The starting design is a 79-residue minibinder that sets its third strand and second helix against a DUF4398 domain-containing protein from Halioglobus, covering part of a helix and a nearby loop. All the structures and binding effects described here are predictions, and nothing has been measured.

The target sequence: MKTLLSIPLFIAATHVSAACYSERPSEAPVLADGSVASKAEMLKSQEAVNDYVAKIRTFLDCNKSRLDDLEHNFYVNEAYSVAGAYNAELQEYRTRDVVAGR

The starting binder: QEVTIEVEIKEISGGNYRLTFRLRTPDGRTLTFNQYKFSPSDFDEEKIRRVVEKYKPLYNGLSPNELLLAILKELFRDQ

Here is the predicted structure of the unmutated complex.
């Protein structure tokens, strides 16, 4: 049984293993609209965002010695932006039932 | 359809500015980049428009991340 959880708005340093595979993150997932989405659609969005942020963390950890400051900051910014967008949709999802008198 | 790229400059506090790029794909994805510590005297709207228009046709060969990153590299590495 899964529950909807906010995604933390931070990127912590992770332990980098000796063998480091990473794929360059190409684009963020499409997010469900919290005002109308089902719980299942919100859960799909949560998983997609978690997976995308994890891909960014792995990419940054694997490549931090090779990335210049601009590219590093670009992907940090991307992770914060997509997680923040999901958390805004989640807040909308949670409050719509309160407004409707649940 | 086409990507859209929106550029905004906003004062945050006492002479500190933020430059924001928002790229929107036709399928509803949004990518946002914020540049902090931006000086408004470095804001050249015509240069920004020219660079954005130069790179927009390359979208078919680049991911959204690669497209916006290419724009940022030209704008900030040539200053």
């Amino acid at each position: 049984m899964k529950t909807l959880l906010s995604i933390p708005l931070f990127i912590a340093a992770t332990h980098v293993s000796a063998a480091c595979y990473s794929e360059r993150p190409s684009e963020a997932p499409v997010l469900a609209d919290g005002s109308v989405a089902s719980k299942a659609e919100m859960l799909k969005s949560q998983e997609a965002v978690n997976d995308y942020v994890a891909k960014i963390r792995t990419f940054l950890d694997c490549n931090k010695s090779r990335l210049d400051d601009l590219e590093h900051n670009f992907y940090v910014n991307e992770a914060y932006s997509v997680a923040g967008a999901y958390n805004a949709e989640l807040q909308e999802y949670r409050t719509r039932d309160v407004v409707a008198g649940r | 359809q086409e990507v859209t790229i929106e550029v905004e400059i906003k004062e945050i506090s006492g002479g500190n500015y933020r430059l924001t790029f928002r790229l929107r794909t036709p399928d509803g994805r949004t990518l946002t980049f914020n540049q902090y510590k931006f000086s408004p005297s470095d804001f050249d709207e015509e240069k920004i428009r020219r660079v954005v228009e130069k790179y927009k046709p390359l979208y078919n060969g680049l991911s959204p991340n690669e497209l916006l990153l290419a724009i940022l590299k030209e704008l900030f590495r040539d200053q």

In the model, the binder's Phe33, Asn65, Leu68, Leu69 and Leu72 gather around Phe74 on the target helix, while its Lys73 forms a salt bridge with target Glu71. The binder's Arg29, Ser63, Pro64 and Asn65 meet the target loop running from Pro25 to Val30. Each mutant is built on the running best binder and compared with it.

What does N34Q do to the third strand, where Asn34 hydrogen bonds through its backbone to target Asn77? The mutant is predicted to bind worse, and it cannot be placed reliably on the target. Glutamine has the same backbone, so that bond alone does not explain the loss.

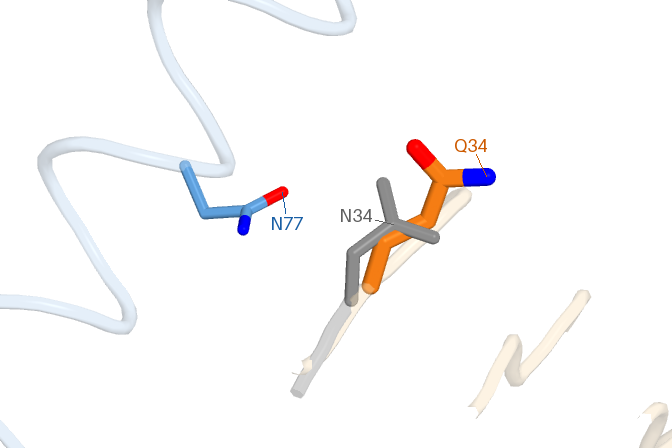
N34Q laid onto the earlier design's pose, with the old side chain in gray, the new one in orange and target Asn77 in blue. Throughout, dashed lines are the polar contacts of just the one model drawn; the description keeps to bonds found in a majority of the models.

How do D27M, F33Y and S63T fare together? The binder's Asp27 grazes target Val30, its Phe33 rests against target Phe74 and Asn77, and its Ser63 hydrogen bonds to the backbone of target Ser26. Predicted affinity is about the same, and the starting design stays. Tyr33 keeps both contacts, Thr63 touches Ser26 without the hydrogen bond, and Met27 makes no lasting contact.

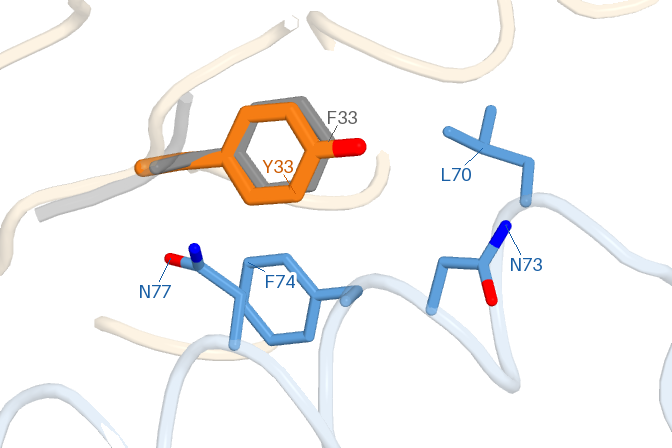
F33Y with target Leu70, Asn73, Phe74 and Asn77.

What about L31K, at a third-strand leucine that only brushes target Phe74 and Glu78? This mutation is expected to reduce affinity, and no clear binding pose emerges. Lysine could in principle pair with Glu78, but a charge beside the Phe74 ring may cost more than it earns.

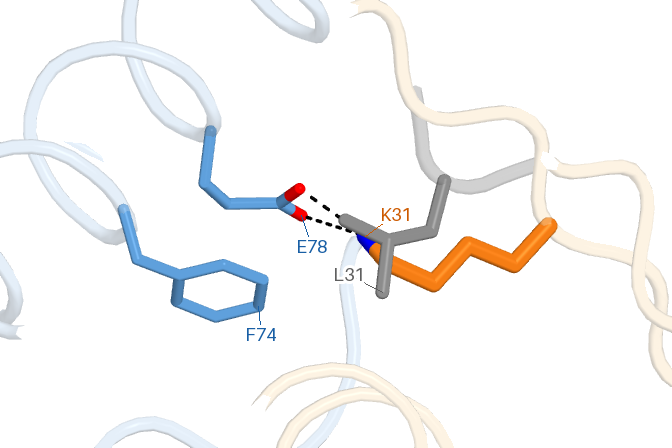
L31K with target Phe74 and Glu78.

What happens with R29H? On the third strand, Arg29 lies against target Glu27 and Val30, forms a salt bridge with that glutamate and hydrogen bonds to the backbone of target Ala28. The mutant is predicted to bind better and becomes the running best. His29 trades the salt bridge for a hydrogen bond and keeps the rest, perhaps doing a similar job with less flexibility to lose on binding.

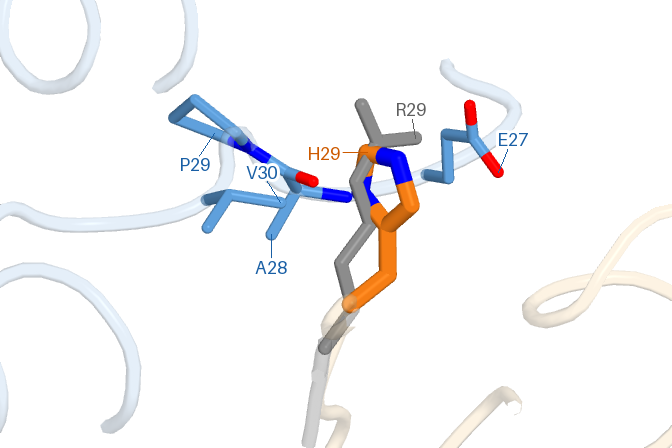
R29H with target Glu27, Ala28, Pro29 and Val30.

What if H29R restores arginine at that contact with the target loop, while Y36F and Y59F change two tyrosines with no lasting target contact? Predicted affinity is much lower. Arg29 regains its salt bridge, but binder Asn34 loses its bond to target Asn77, and binder Asn65 leaves target Tyr75. The reversion probably contributes, though the missing hydroxyls may also matter to the binder's fold.

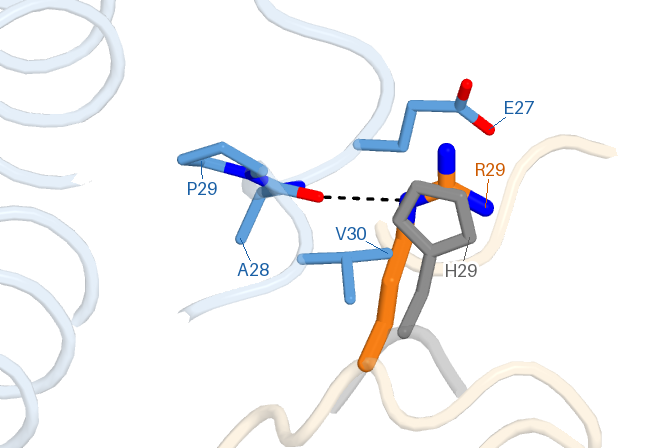
H29R with the target loop from Glu27 to Val30.

Does L68I matter on the second helix, where Leu68 presses against target Phe74? It is predicted to be very damaging. Ile68 still reaches the ring, and binder Glu66 picks up target Arg24, but His29 loses its bond to target Ala28 and Leu31 its contact with target Glu78. Branching closer to the backbone may shift how the binder sits.

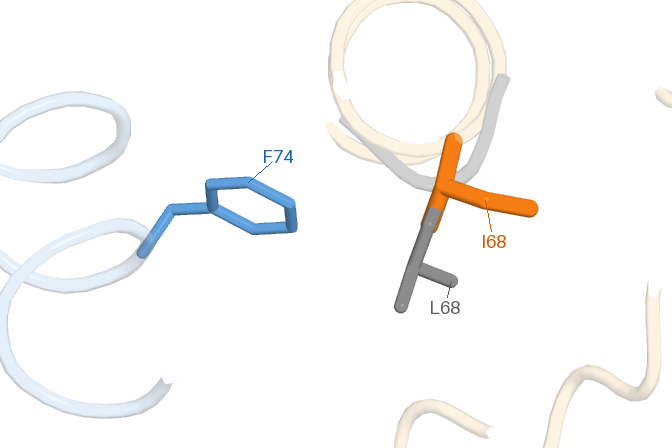
L68I with target Phe74.

What comes of combining D27E, L31F and S63V? In the running best, Asp27 skims target Val30, Leu31 leans on target Glu78, and Ser63 bonds to the backbone of target Ser26. The mutant is predicted to bind far worse, with no dependable pose. Crowding by Phe31 or removal of the serine hydroxyl could be responsible, but this mutant cannot separate them.

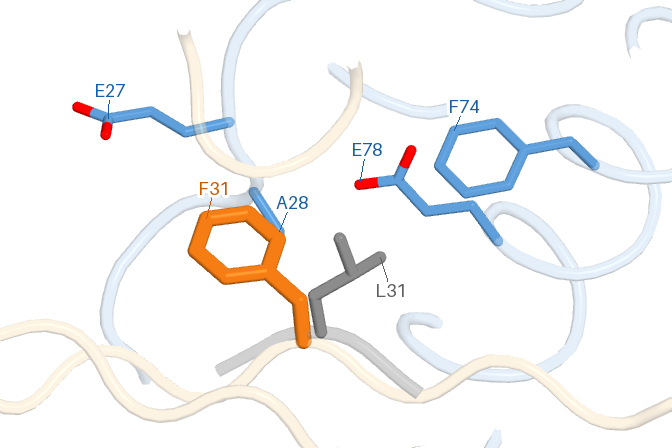
L31F laid onto the earlier pose, with target Glu27, Ala28, Phe74 and Glu78.

How does the complex respond to F33L, which replaces the ring lying against target Phe74 and Asn77? The mutation is predicted to destabilize it severely, and the model finds no convincing placement. Since tyrosine keeps these contacts in the earlier triple mutant, the position probably needs a broad aromatic face.

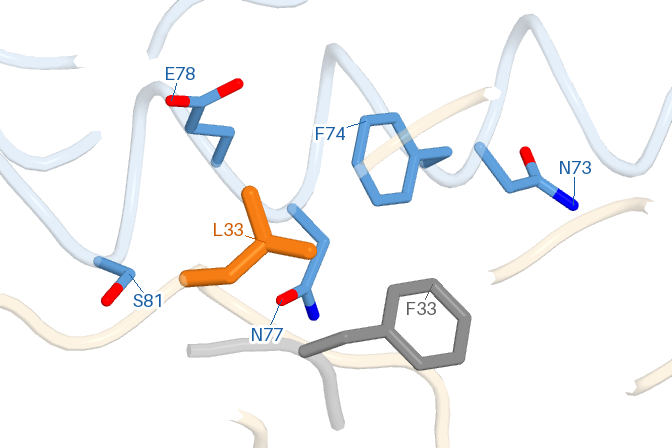
F33L laid onto the earlier pose, with target Asn73, Phe74, Asn77, Glu78 and Ser81.

What does D27E do alone, at the loop aspartate that just reaches target Val30? It is expected to enhance affinity, and it joins R29H in the running best. The new glutamate touches Val30 just as lightly, so contacts do not explain the gain. The result does suggest that L31F, S63V or both cause the trouble in their shared mutant with D27E.

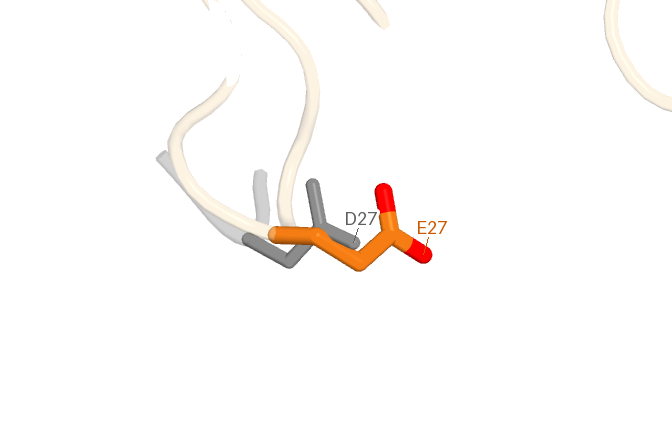
D27E, with no target residue close enough to be drawn.

And E27H, at that same light contact with target Val30? Predicted affinity is far lower. His27 makes no lasting contact, and binder Asn65 loses a hydrogen bond it now has with target Glu78, although His29 recovers one to target Glu27. The binder's loop may favor glutamate for reasons the contacts leave unclear.

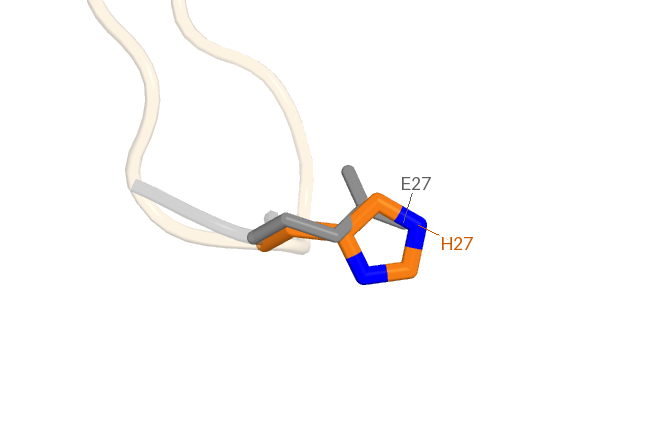
E27H on the binder, with no target residue near enough to show.

What is the effect of P64S, at the second-helix proline that sits against target Glu27? The mutant is predicted to bind worse. Ser64 hydrogen bonds to that glutamate through both backbone and side chain, while Asn65 loses its bond to target Glu78. Proline's rigidity may help position Asn65, and that could outweigh the new bonds.

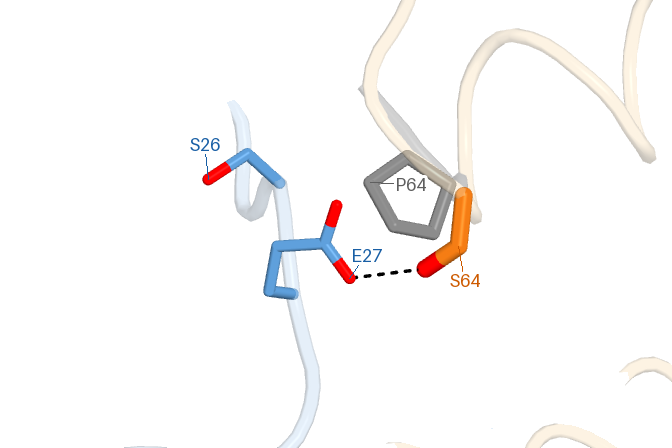
P64S with target Ser26 and Glu27.

Further along that helix, how does L72V fare where Leu72 meets target Phe74? It is expected to reduce affinity sharply, leaving no well-defined pose. Valine is shorter and less comfortable in a helix, so it may both fall short of the ring and weaken the structure around it.

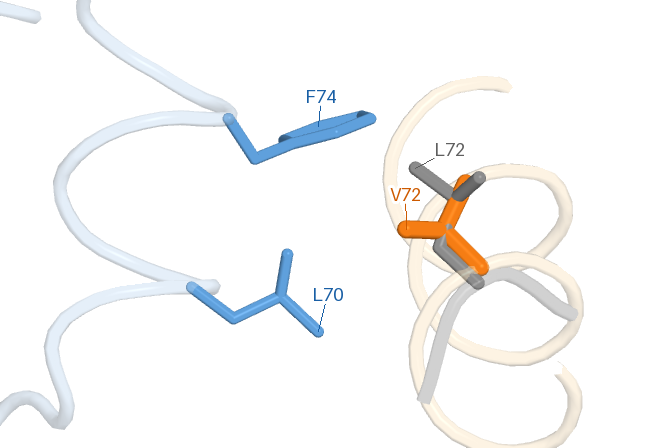
L72V with target Leu70 and Phe74.

What if S63Y puts a ring at the loop serine that touches target Ser26 and bonds to its backbone? The mutation is predicted to be highly damaging. Tyr63 keeps the touch without the bond. Binder Asn65 and Leu69 gain contacts on the target helix, but His29 and Pro64 lose their packing against target Glu27, and Leu31 leaves target Phe74. The bulk seems to nudge the binder out of position.

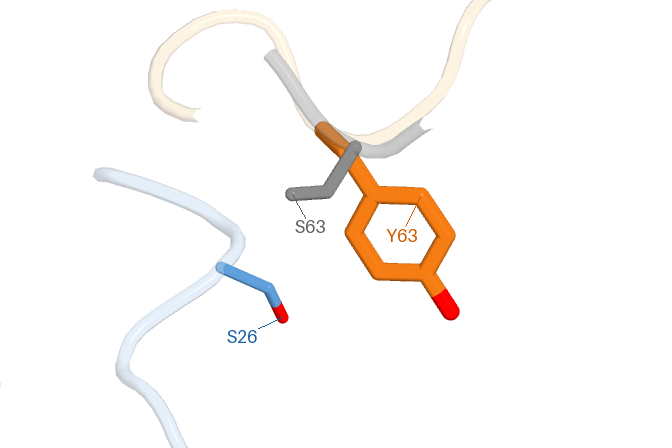
S63Y with target Ser26.

How about E66F, at a second-helix glutamate lying against target Arg24? The mutant is predicted to bind much worse, and its position on the target becomes uncertain. An acidic side chain plausibly suits the neighboring positive charge better than a large nonpolar ring does.

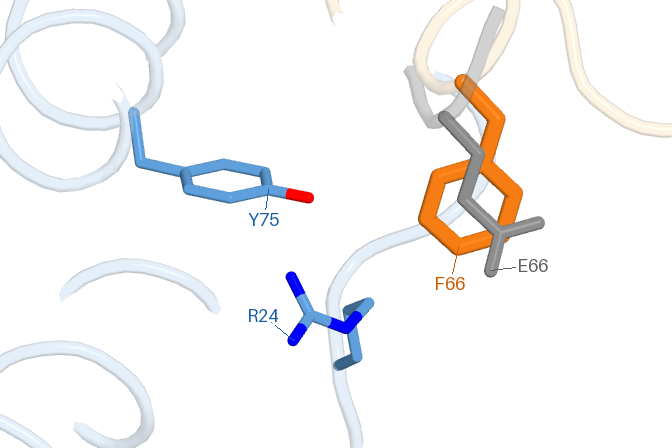
E66F with target Arg24 and Tyr75.

What do H29M, N65I and K73G do together? His29 holds the target loop, and Lys73 touches target Leu70 and pairs with Glu71. Asn65 hydrogen bonds to the target's Tyr52 and Glu78 and to its backbone at Pro25 and Ser26. The set is predicted to destabilize the complex greatly, and no reliable pose remains. Isoleucine cannot make asparagine's side-chain bonds, and glycine removes a salt bridge, but no single mutation can be blamed.

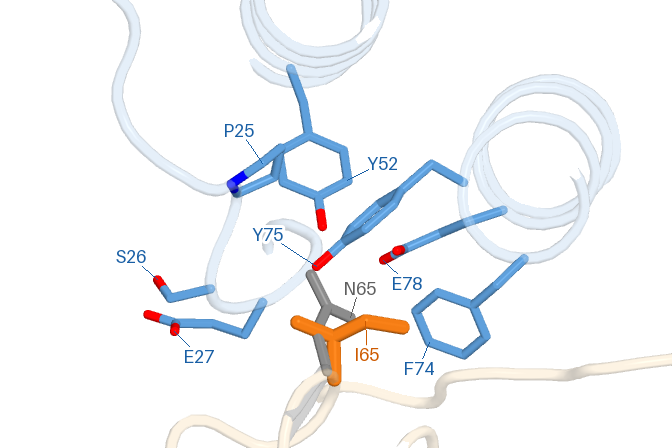
N65I laid onto the earlier pose, with target residues including Pro25, Ser26, Tyr52 and Glu78.

What follows from L31V, now that Leu31 rests on target Phe74 and Glu78? Predicted affinity is higher, and the mutation is carried forward. Val31 touches only Phe74, and Asn65 gives up its bond to target Glu78, so that bond appears dispensable. Valine favors strands, and a compact nonpolar group may fit here better than lysine's charge or phenylalanine's bulk.

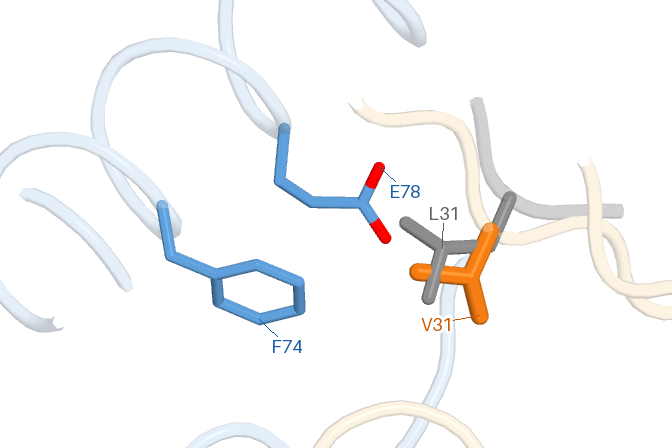
L31V with target Phe74 and Glu78.

Where do I9L, G61E and E66D lead? Ile9 in the first strand and Gly61 in a loop have no lasting target contact, while Glu66 lies against target Arg24. The combination is predicted to be advantageous, and all three enter the running best. Asp66 only brushes target Arg24 and Tyr75, Lys73 adds packing against target Glu71, and Asn65 loses contact with Tyr75. These shifts do not reveal which mutation helps.

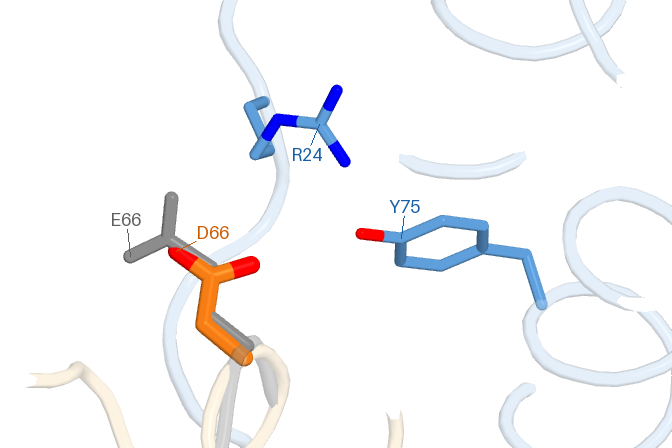
E66D with target Arg24 and Tyr75.

What does L72W do at the leucine that now contacts both Leu70 and Phe74 of the target? The mutant is predicted to bind far worse and has no settled pose. Tryptophan is probably too large, and with valine also faring badly, the site appears closely matched to leucine.

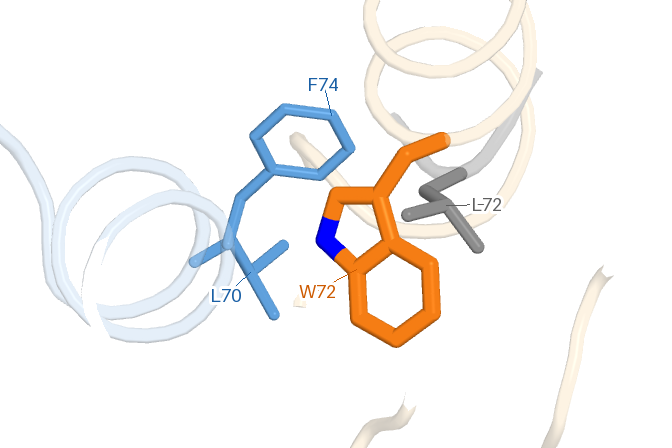
L72W with target Leu70 and Phe74.

Does E2N make a difference near the binder's N terminus, where Glu2 has no persistent contact with the target? It is predicted to be tolerated, with affinity essentially unchanged, and is not carried forward. Asn2 also stays off the target, which likely explains the indifference.

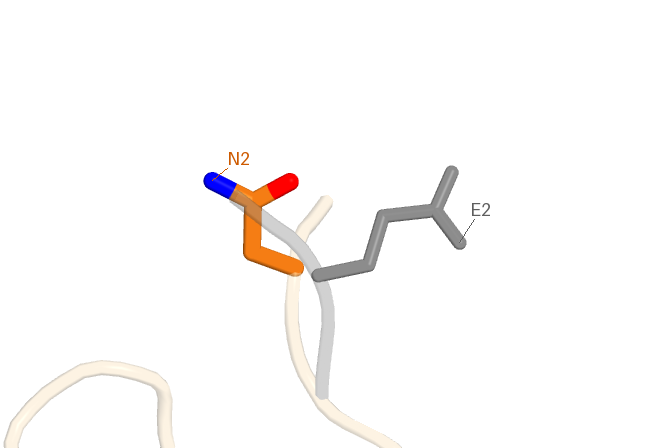
E2N, with no target residue close enough to appear.

The overall best design carries I9L, D27E, R29H, L31V, G61E and E66D. It is predicted to bind far better than the starting design, and its interface is modelled with confidence.

Its sequence: QEVTIEVELKEISGGNYRLTFRLRTPEGHTVTFNQYKFSPSDFDEEKIRRVVEKYKPLYNELSPNDLLLAILKELFRDQ

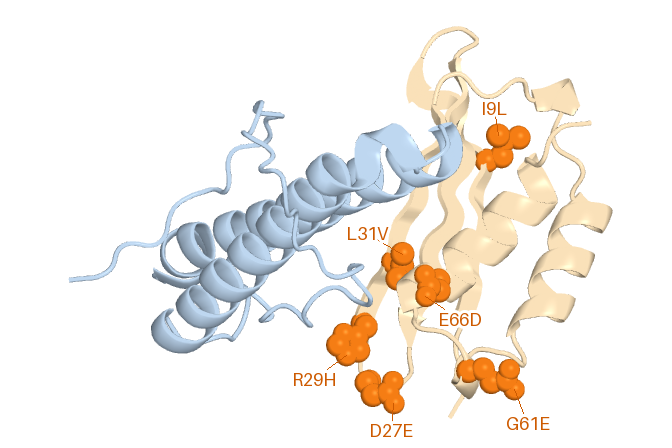
The whole final complex, with the target in pale blue, the binder in pale orange and the side chains that differ from the start as orange spheres.

For this target, the predictions favor a closely fitted nonpolar cradle around its Phe74. On the binder, that means a compact valine at 31, an aromatic ring at 33 and leucines at 68 and 72, alongside Leu69, which no mutant probes. At the edges of the cradle, Asn34 bonds through its backbone to target Asn77 and is preferred over glutamine, and Lys73 supplies a positive charge for target Glu71.

Along the target loop, the favored binder has histidine at 29, a small hydroxyl-bearing residue at 63, proline at 64 and an asparagine at 65 that bonds to the target's backbone and Tyr52. At the rim, it has glutamate at 27 and an acidic residue at 66, near target Arg24.

The predictions argue against lysine at binder position 31, loss of the ring at 33, bulky rings at 63, 66 or 72, histidine at 27, and side chains that branch next to the backbone at 68 or 72. They also show that an extra hydrogen bond or salt bridge is no guarantee of higher predicted affinity, which here seems to depend more on each side chain's size and shape.